Nanobody replacements against a Cellvibrio AlpA family protein

One isoleucine stood out on the target, an AlpA family phage regulatory protein from an unclassified Cellvibrio: it sat on a helix with the starting nanobody's hydrophobic side chains gathered around it. All structures here were predicted, and each effect came from comparing those predictions, with nothing measured.

Target: MNLKVLRKPEVLATTGWSRSTLHVRIKENLFVPPISLGERAIGFLAHETDAVLAAMISGKSKEQIKALVASLVAQRKNEGATQ

Starting nanobody: QVQLVESGGGPVEAGGSLRLSCAASGRTSDITIMAWFRQAPGKEREFLSVLFLSGGVTSIADSVKGRFTMSRDPAKITVYLQMNGLKPEDTAVYYCAAGPRSAFPFFMRGSGPLDWGQGTQVTVSS

Co-folded model of the target and the binder:
Amino acid sequence: MNLKVLRKPEVLATTGWSRSTLHVRIKENLFVPPISLGERAIGFLAHETDAVLAAMISGKSKEQIKALVASLVAQRKNEGATQ
Amino acid sequence: QVQLVESGGGPVEAGGSLRLSCAASGRTSDITIMAWFRQAPGKEREFLSVLFLSGGVTSIADSVKGRFTMSRDPAKITVYLQMNGLKPEDTAVYYCAAGPRSAFPFFMRGSGPLDWGQGTQVTVSS
Repeated sequence: MNLKVLRKPEVLATTGWSRSTLHVRIKENLFVPPISLGERAIGFLAHETDAVLAAMISGKSKEQIKALVASLVAQRKNEGATQ
Repeated sequence: QVQLVESGGGPVEAGGSLRLSCAASGRTSDITIMAWFRQAPGKEREFLSVLFLSGGVTSIADSVKGRFTMSRDPAKITVYLQMNGLKPEDTAVYYCAAGPRSAFPFFMRGSGPLDWGQGTQVTVSS
């Protein structure tokens, strides 16, 4: 598995969102939550962010994006991560 | 400087198929997103499909889902649009666009400072 990780500034630069906008979208399940990298460090899985961005470009509805986010998060559990 | 060259367009009968290609050359190291759009006479440019090169993530517009499929050549910066079940309303100039991940907002709009190909005409007769 190739798990490229993006830092928050990279995600903000990509989307053009403010930090508060990113936070709200994560809270509303319209973007993927970060992962822990240990020692209080966090990041975002690149393939997950790309999937959400692709859905947005394609004009998917909020409900479709929420479903996608739930699916992506569930896949983290299926790949051996339980935390 | 990036050049995008579309090919594979042309006349086709309704119900038929075409495969469009878009080959990127020049300074391609920053390209991470490639997309297909089309523009019919008198209409605004319409998004069709997007592919993120690094992970192969794709998405396609609901209006062509089930008929159009986007893919890529893993060996080079070339993407394809397979179009099946073509209808007269698919008649348009088809454009390829490319850019870095930071160009995401321009892909959302379908305009702005992206690298665009010259377009290839698809004409579907009834």

Numbering is sequential along each chain and follows no antibody scheme. The isoleucine, target I57, met binder F47 in the framework, V50 and F52 in CDR2, and F104, F107 and M108 in CDR3.

The first design made S59→I in CDR2, where serine touched target A54 and hydrogen-bonded to S58. The predicted verdict was greatly reduced binding. No reliable pose emerged, perhaps because isoleucine adds bulk and cannot make that bond.

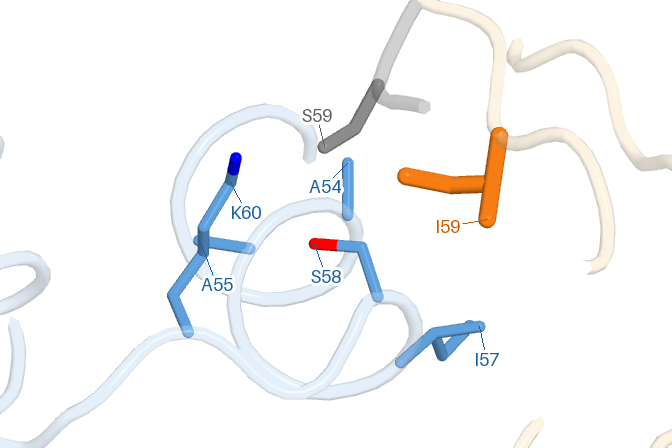
Binder S59→I near target A54 and S58, with the old side chain gray, the new one orange and target residues blue. Only one of the repeated predictions is pictured each time, with dashes for its possible hydrogen bonds; the discussion ignores those that don't recur across predictions.

Next came S102→G in CDR3, at a serine that grazed target T14. The modelled association seemed to hold, and the starting sequence was kept. Glycine made no stable contact, suggesting the serine had contributed little.

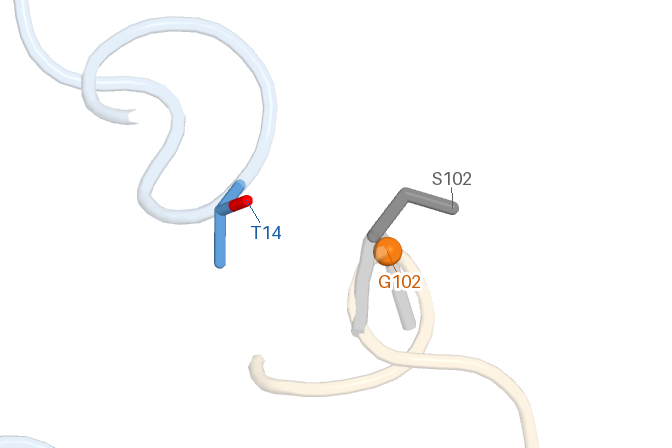
Binder S102→G beside target T14.

F52→R replaced a ring lying against target D50, L53, A54 and I57. Predicted binding deteriorated sharply. The binder could not be placed confidently, and a charged side chain likely suited this mostly nonpolar patch poorly.

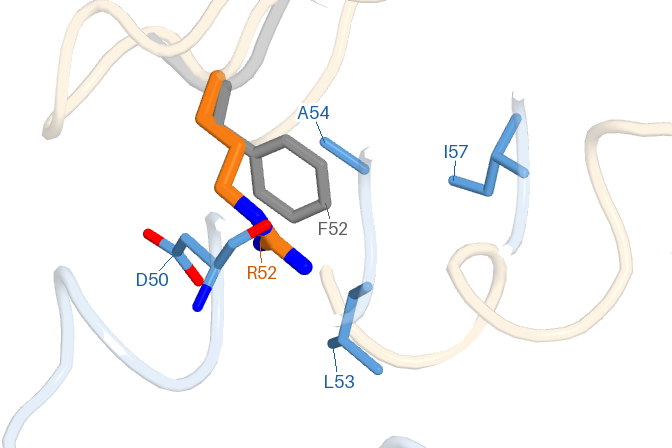
Binder F52→R laid onto the earlier pose, with target D50, L53, A54 and I57.

R101→V changed a CDR3 arginine that touched target T14, formed a salt bridge with D50 and sat near the like-charged K4. The computed verdict was essentially unchanged binding, so arginine stayed. Valine still touched T14, while binder F104 lost target M56. Relief from repulsion may have offset the missing salt bridge.

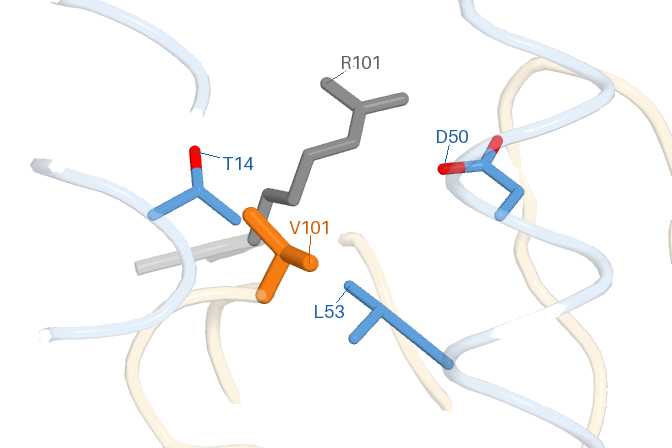
Binder R101→V with target T14, D50 and L53.

F52→I and F107→L together exchanged two rings on target I57 for aliphatic side chains. The modelled association seemed to weaken greatly. There was no dependable pose; smaller side chains may have covered the helix less well, though neither replacement could be singled out.

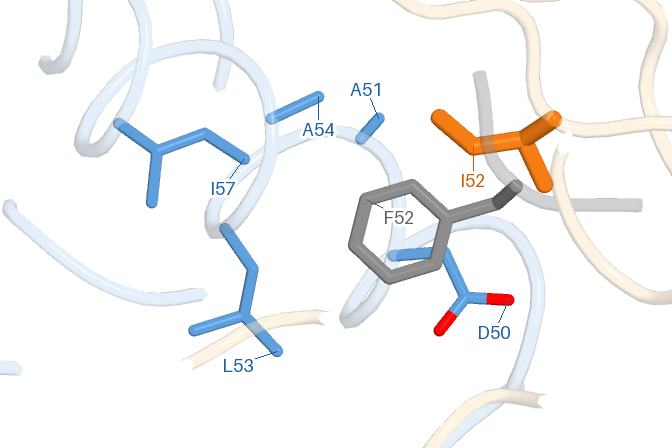
Binder F52→I facing target D50, L53, A54 and I57.

F104→W enlarged a ring that contacted target T14, T15, L53, M56 and I57. Predicted binding improved, making this the best design so far. Tryptophan packed against T15, W17, L53, M56 and I57 and hydrogen-bonded to the backbone of T14 and T15. Binder R101 also gained hydrogen bonds to target T14 and T49 and no longer sat near K4. The indole probably helped by combining a broader surface with an NH donor, which phenylalanine lacks.

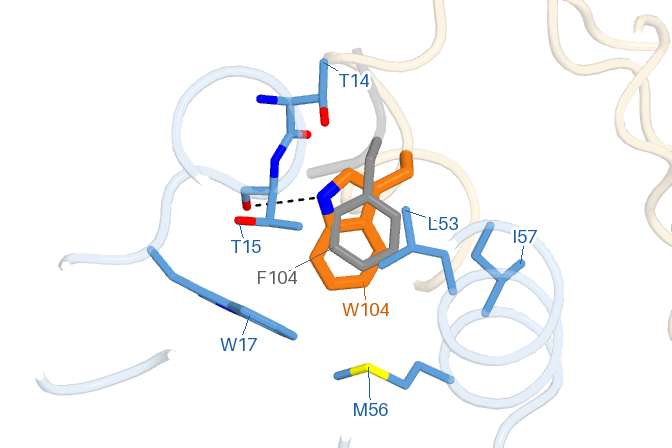
Binder F104→W among target T14, T15, W17, L53, M56 and I57.

With W104 carried forward, the next design combined S54→G, S59→R and S102→R. These serines had respectively brushed target D50, bonded to S58 and brushed T14. The predicted verdict was much weaker binding. No convincing pose remained. Losing the small hydroxyl side chain at 59 was a plausible cause, as in the first design, but the other replacements could have contributed.

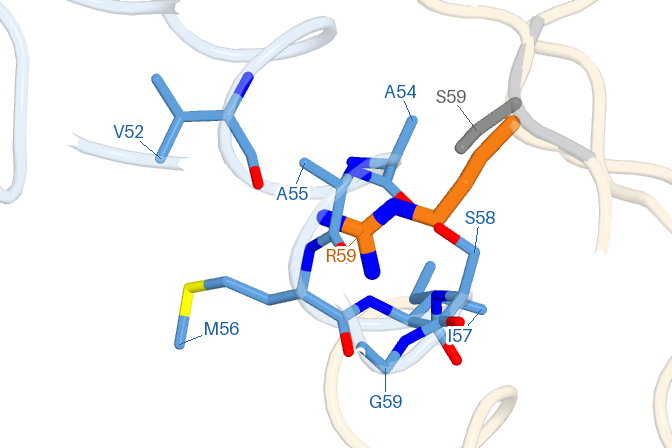
Binder S59→R overlaid on the earlier pose, near target A54, I57 and S58.

S54→R, R101→K and S102→N changed the same two peripheral serines and the arginine bonded to target T14, T49 and D50. The modelled association seemed to improve, and all three were carried forward. K101 kept the D50 salt bridge and packed against T14 and L53, N102 rested on T14, and binder D62 gained a hydrogen bond to target Q64. Binder R54, however, approached the positive target K4. Better CDR3 packing may have outweighed that repulsion, although the credit could not be divided.

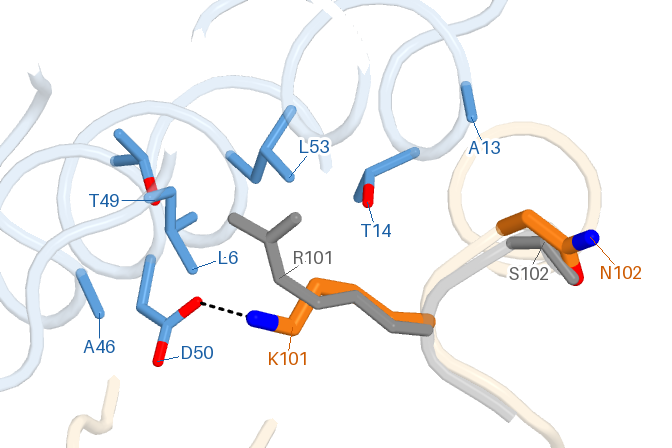
Binder R101→K and S102→N with target T14, D50 and L53.

F52→S, R54→V and V57→L altered the CDR2 ring on the target helix, the arginine near target K4 and a valine touching target D50 and A51. Predicted binding fell steeply. Without a trustworthy pose, loss of the ring's packing was only a likely explanation.

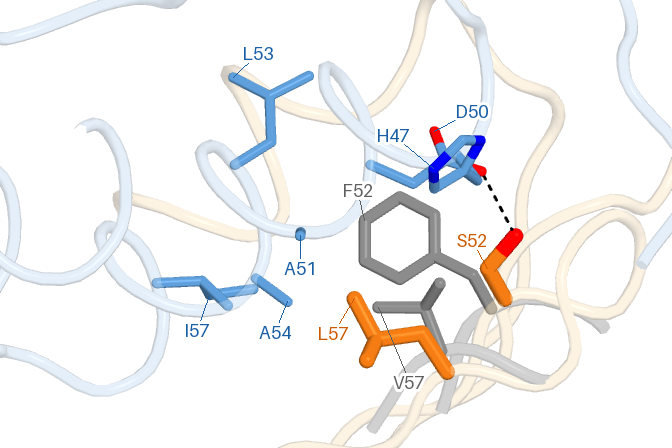
Binder V57→L and F52→S along target D50, A51, A54 and I57.

I33→H, V50→I and F52→A followed. I33 in CDR1 had skimmed target I57, while V50 and F52 both contacted A54 and I57. The computed verdict was far poorer binding. The binder again had no clear placement, possibly because alanine left the ring's space unfilled, though the other two replacements were never tested separately.

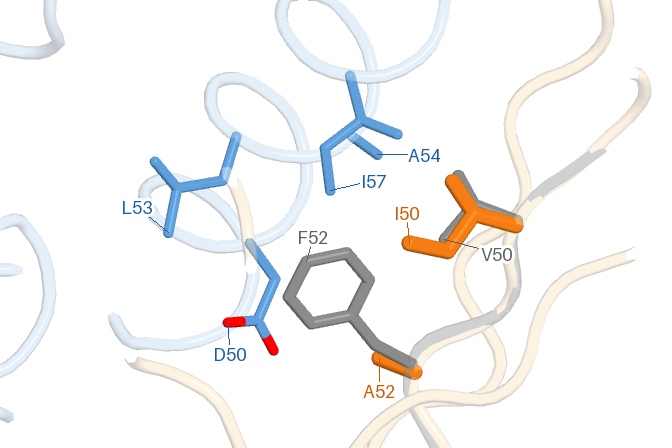
Binder F52→A and V50→I laid onto the earlier pose, with target D50, L53, A54 and I57.

G55→S in CDR2 and A103→R in CDR3 replaced residues with no consistent target contact. The modelled association seemed to strengthen, and both entered the best design so far. S55 touched target H47 and D50 and hydrogen-bonded to D50, whereas R103 made no lasting contact and binder D62 lost its bond to target Q64. The serine looked the likelier contributor, since a hydroxyl pairs well with a carboxylate, but it was not isolated.

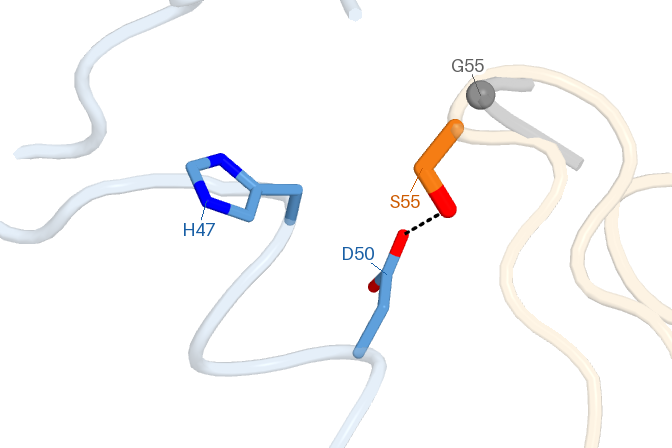
Binder G55→S beside target H47 and D50.

F52→K, T58→N and F107→G changed two rings on target I57 and a CDR2 threonine with no regular partner. Predicted binding deteriorated severely. No credible pose was found, consistent with stripping hydrophobic cover from the helix.

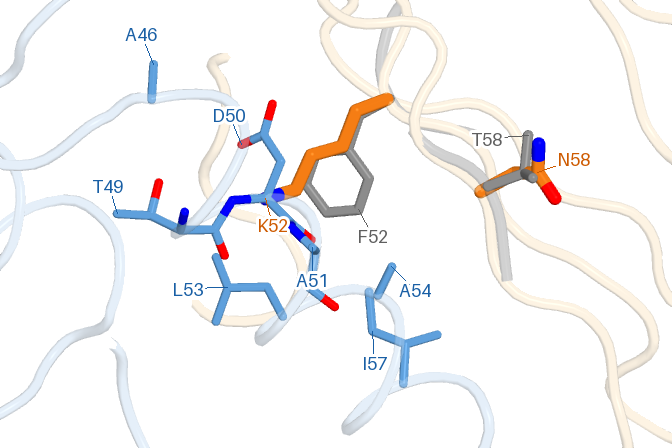
Binder F52→K and T58→N overlaid on the earlier pose, near target D50, L53, A54 and I57.

F52→I then appeared alone, replacing the ring spanning target D50, L53, A54 and I57. The predicted verdict was a large loss of binding. Isoleucine reached only D50, and binder F107 came off target I57, although binder R54 gained contact with target L6 and a salt bridge to D50. Hydrophobicity apparently could not substitute for phenylalanine's shape and reach.

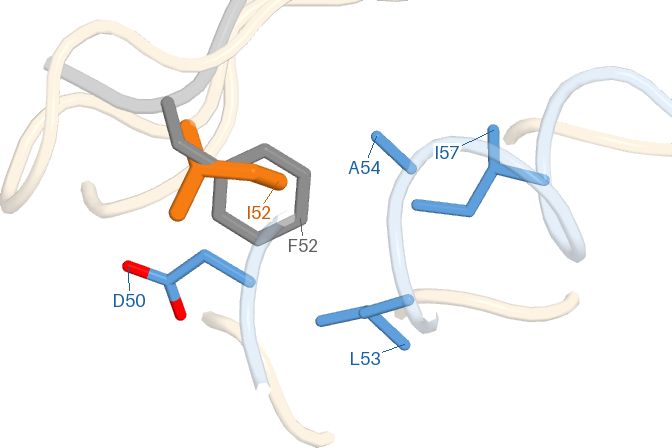
Binder F52→I against target D50, L53, A54 and I57.

V57→I, S59→A and F107→V changed the residues contacting target D50 and A51, A54 and S58, and I57, respectively. The modelled association seemed to deteriorate badly. The new isoleucine retained its predecessor's contacts, but A59 lacked the S58 hydrogen bond and V107 had no steady partner. Binder S55 also lost target H47, and binder I60 lost its backbone hydrogen bond to target K60. Several losses probably added up.

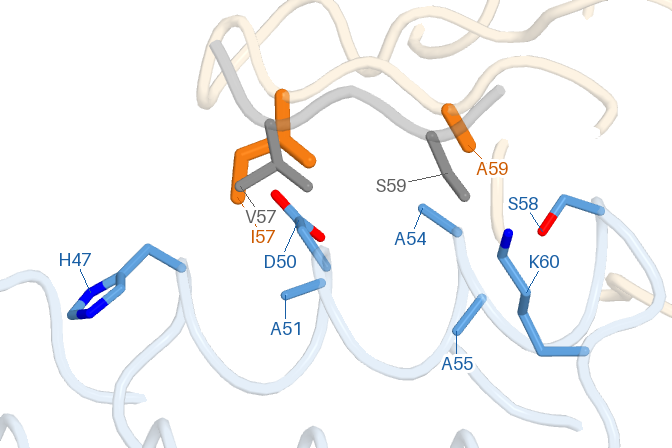
Binder V57→I and S59→A with target D50, A51, A54, S58 and K60.

N102→H and F107→K replaced side chains resting on target T14 and I57, respectively. Predicted binding dropped a long way. Neither newcomer held a contact, and binder K101 lost target T14, L53 and its D50 salt bridge, while binder R54 paired with D50. The pair may have unsettled CDR3 more widely.

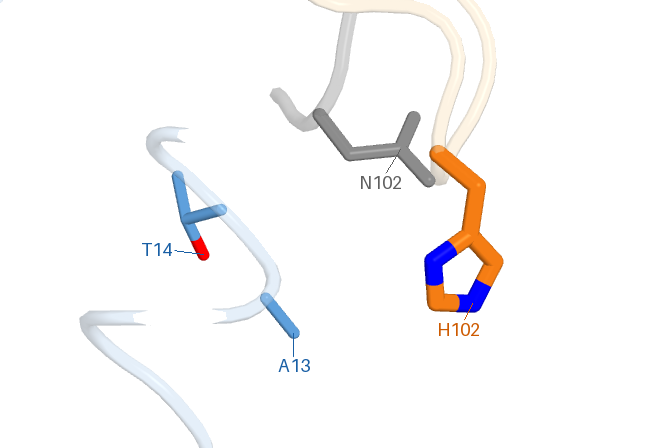
Binder N102→H near target A13 and T14.

F52→H put a different ring where phenylalanine had covered target D50, L53, A54 and I57. The computed verdict was greatly reduced binding. No reliable pose resulted, suggesting that histidine was too small or too polar despite being aromatic.

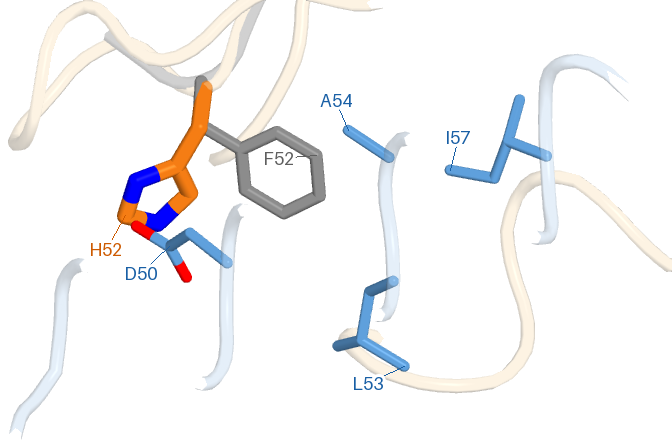
Binder F52→H laid onto the earlier pose, with target D50, L53, A54 and I57.

The best design overall carried S54→R, G55→S, R101→K, S102→N, A103→R and F104→W. It had a confidently modelled interface and was predicted to bind far better than the start.

Final nanobody: QVQLVESGGGPVEAGGSLRLSCAASGRTSDITIMAWFRQAPGKEREFLSVLFLRSGVTSIADSVKGRFTMSRDPAKITVYLQMNGLKPEDTAVYYCAAGPKNRWPFFMRGSGPLDWGQGTQVTVSS

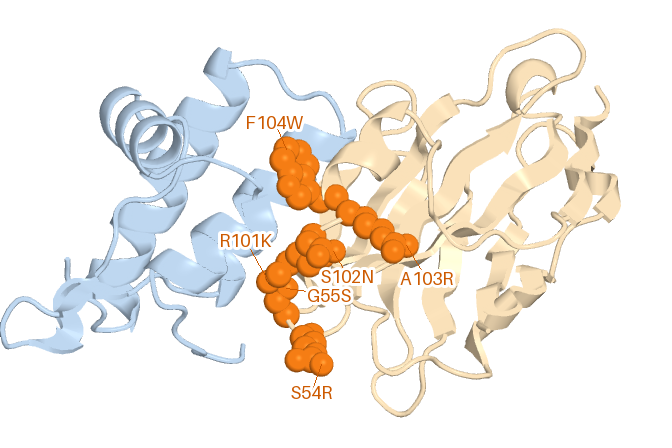
The whole final complex, with the target pale blue, the binder pale orange and side chains differing from the start as orange spheres.

The predictions favored hydrophobic cover over target L53, A54, M56 and I57, supplied by binder F47, V50, F52, W104, F107 and M108. The clearest preferences were phenylalanine at 52 and tryptophan at 104, which also bonded to the target T15 backbone. Around that core, the favored design placed small hydroxyl side chains at 55 and 59 against target D50 and S58, a positive K101 by target D50, N102 on target T14, and D62 and the I60 backbone against target K60, though valine was tolerated at 101. The predictions argued against smaller, aliphatic or charged residues at 52 and bulky ones at 59. They also favored keeping F107, with the caveat that it was only ever replaced alongside other residues.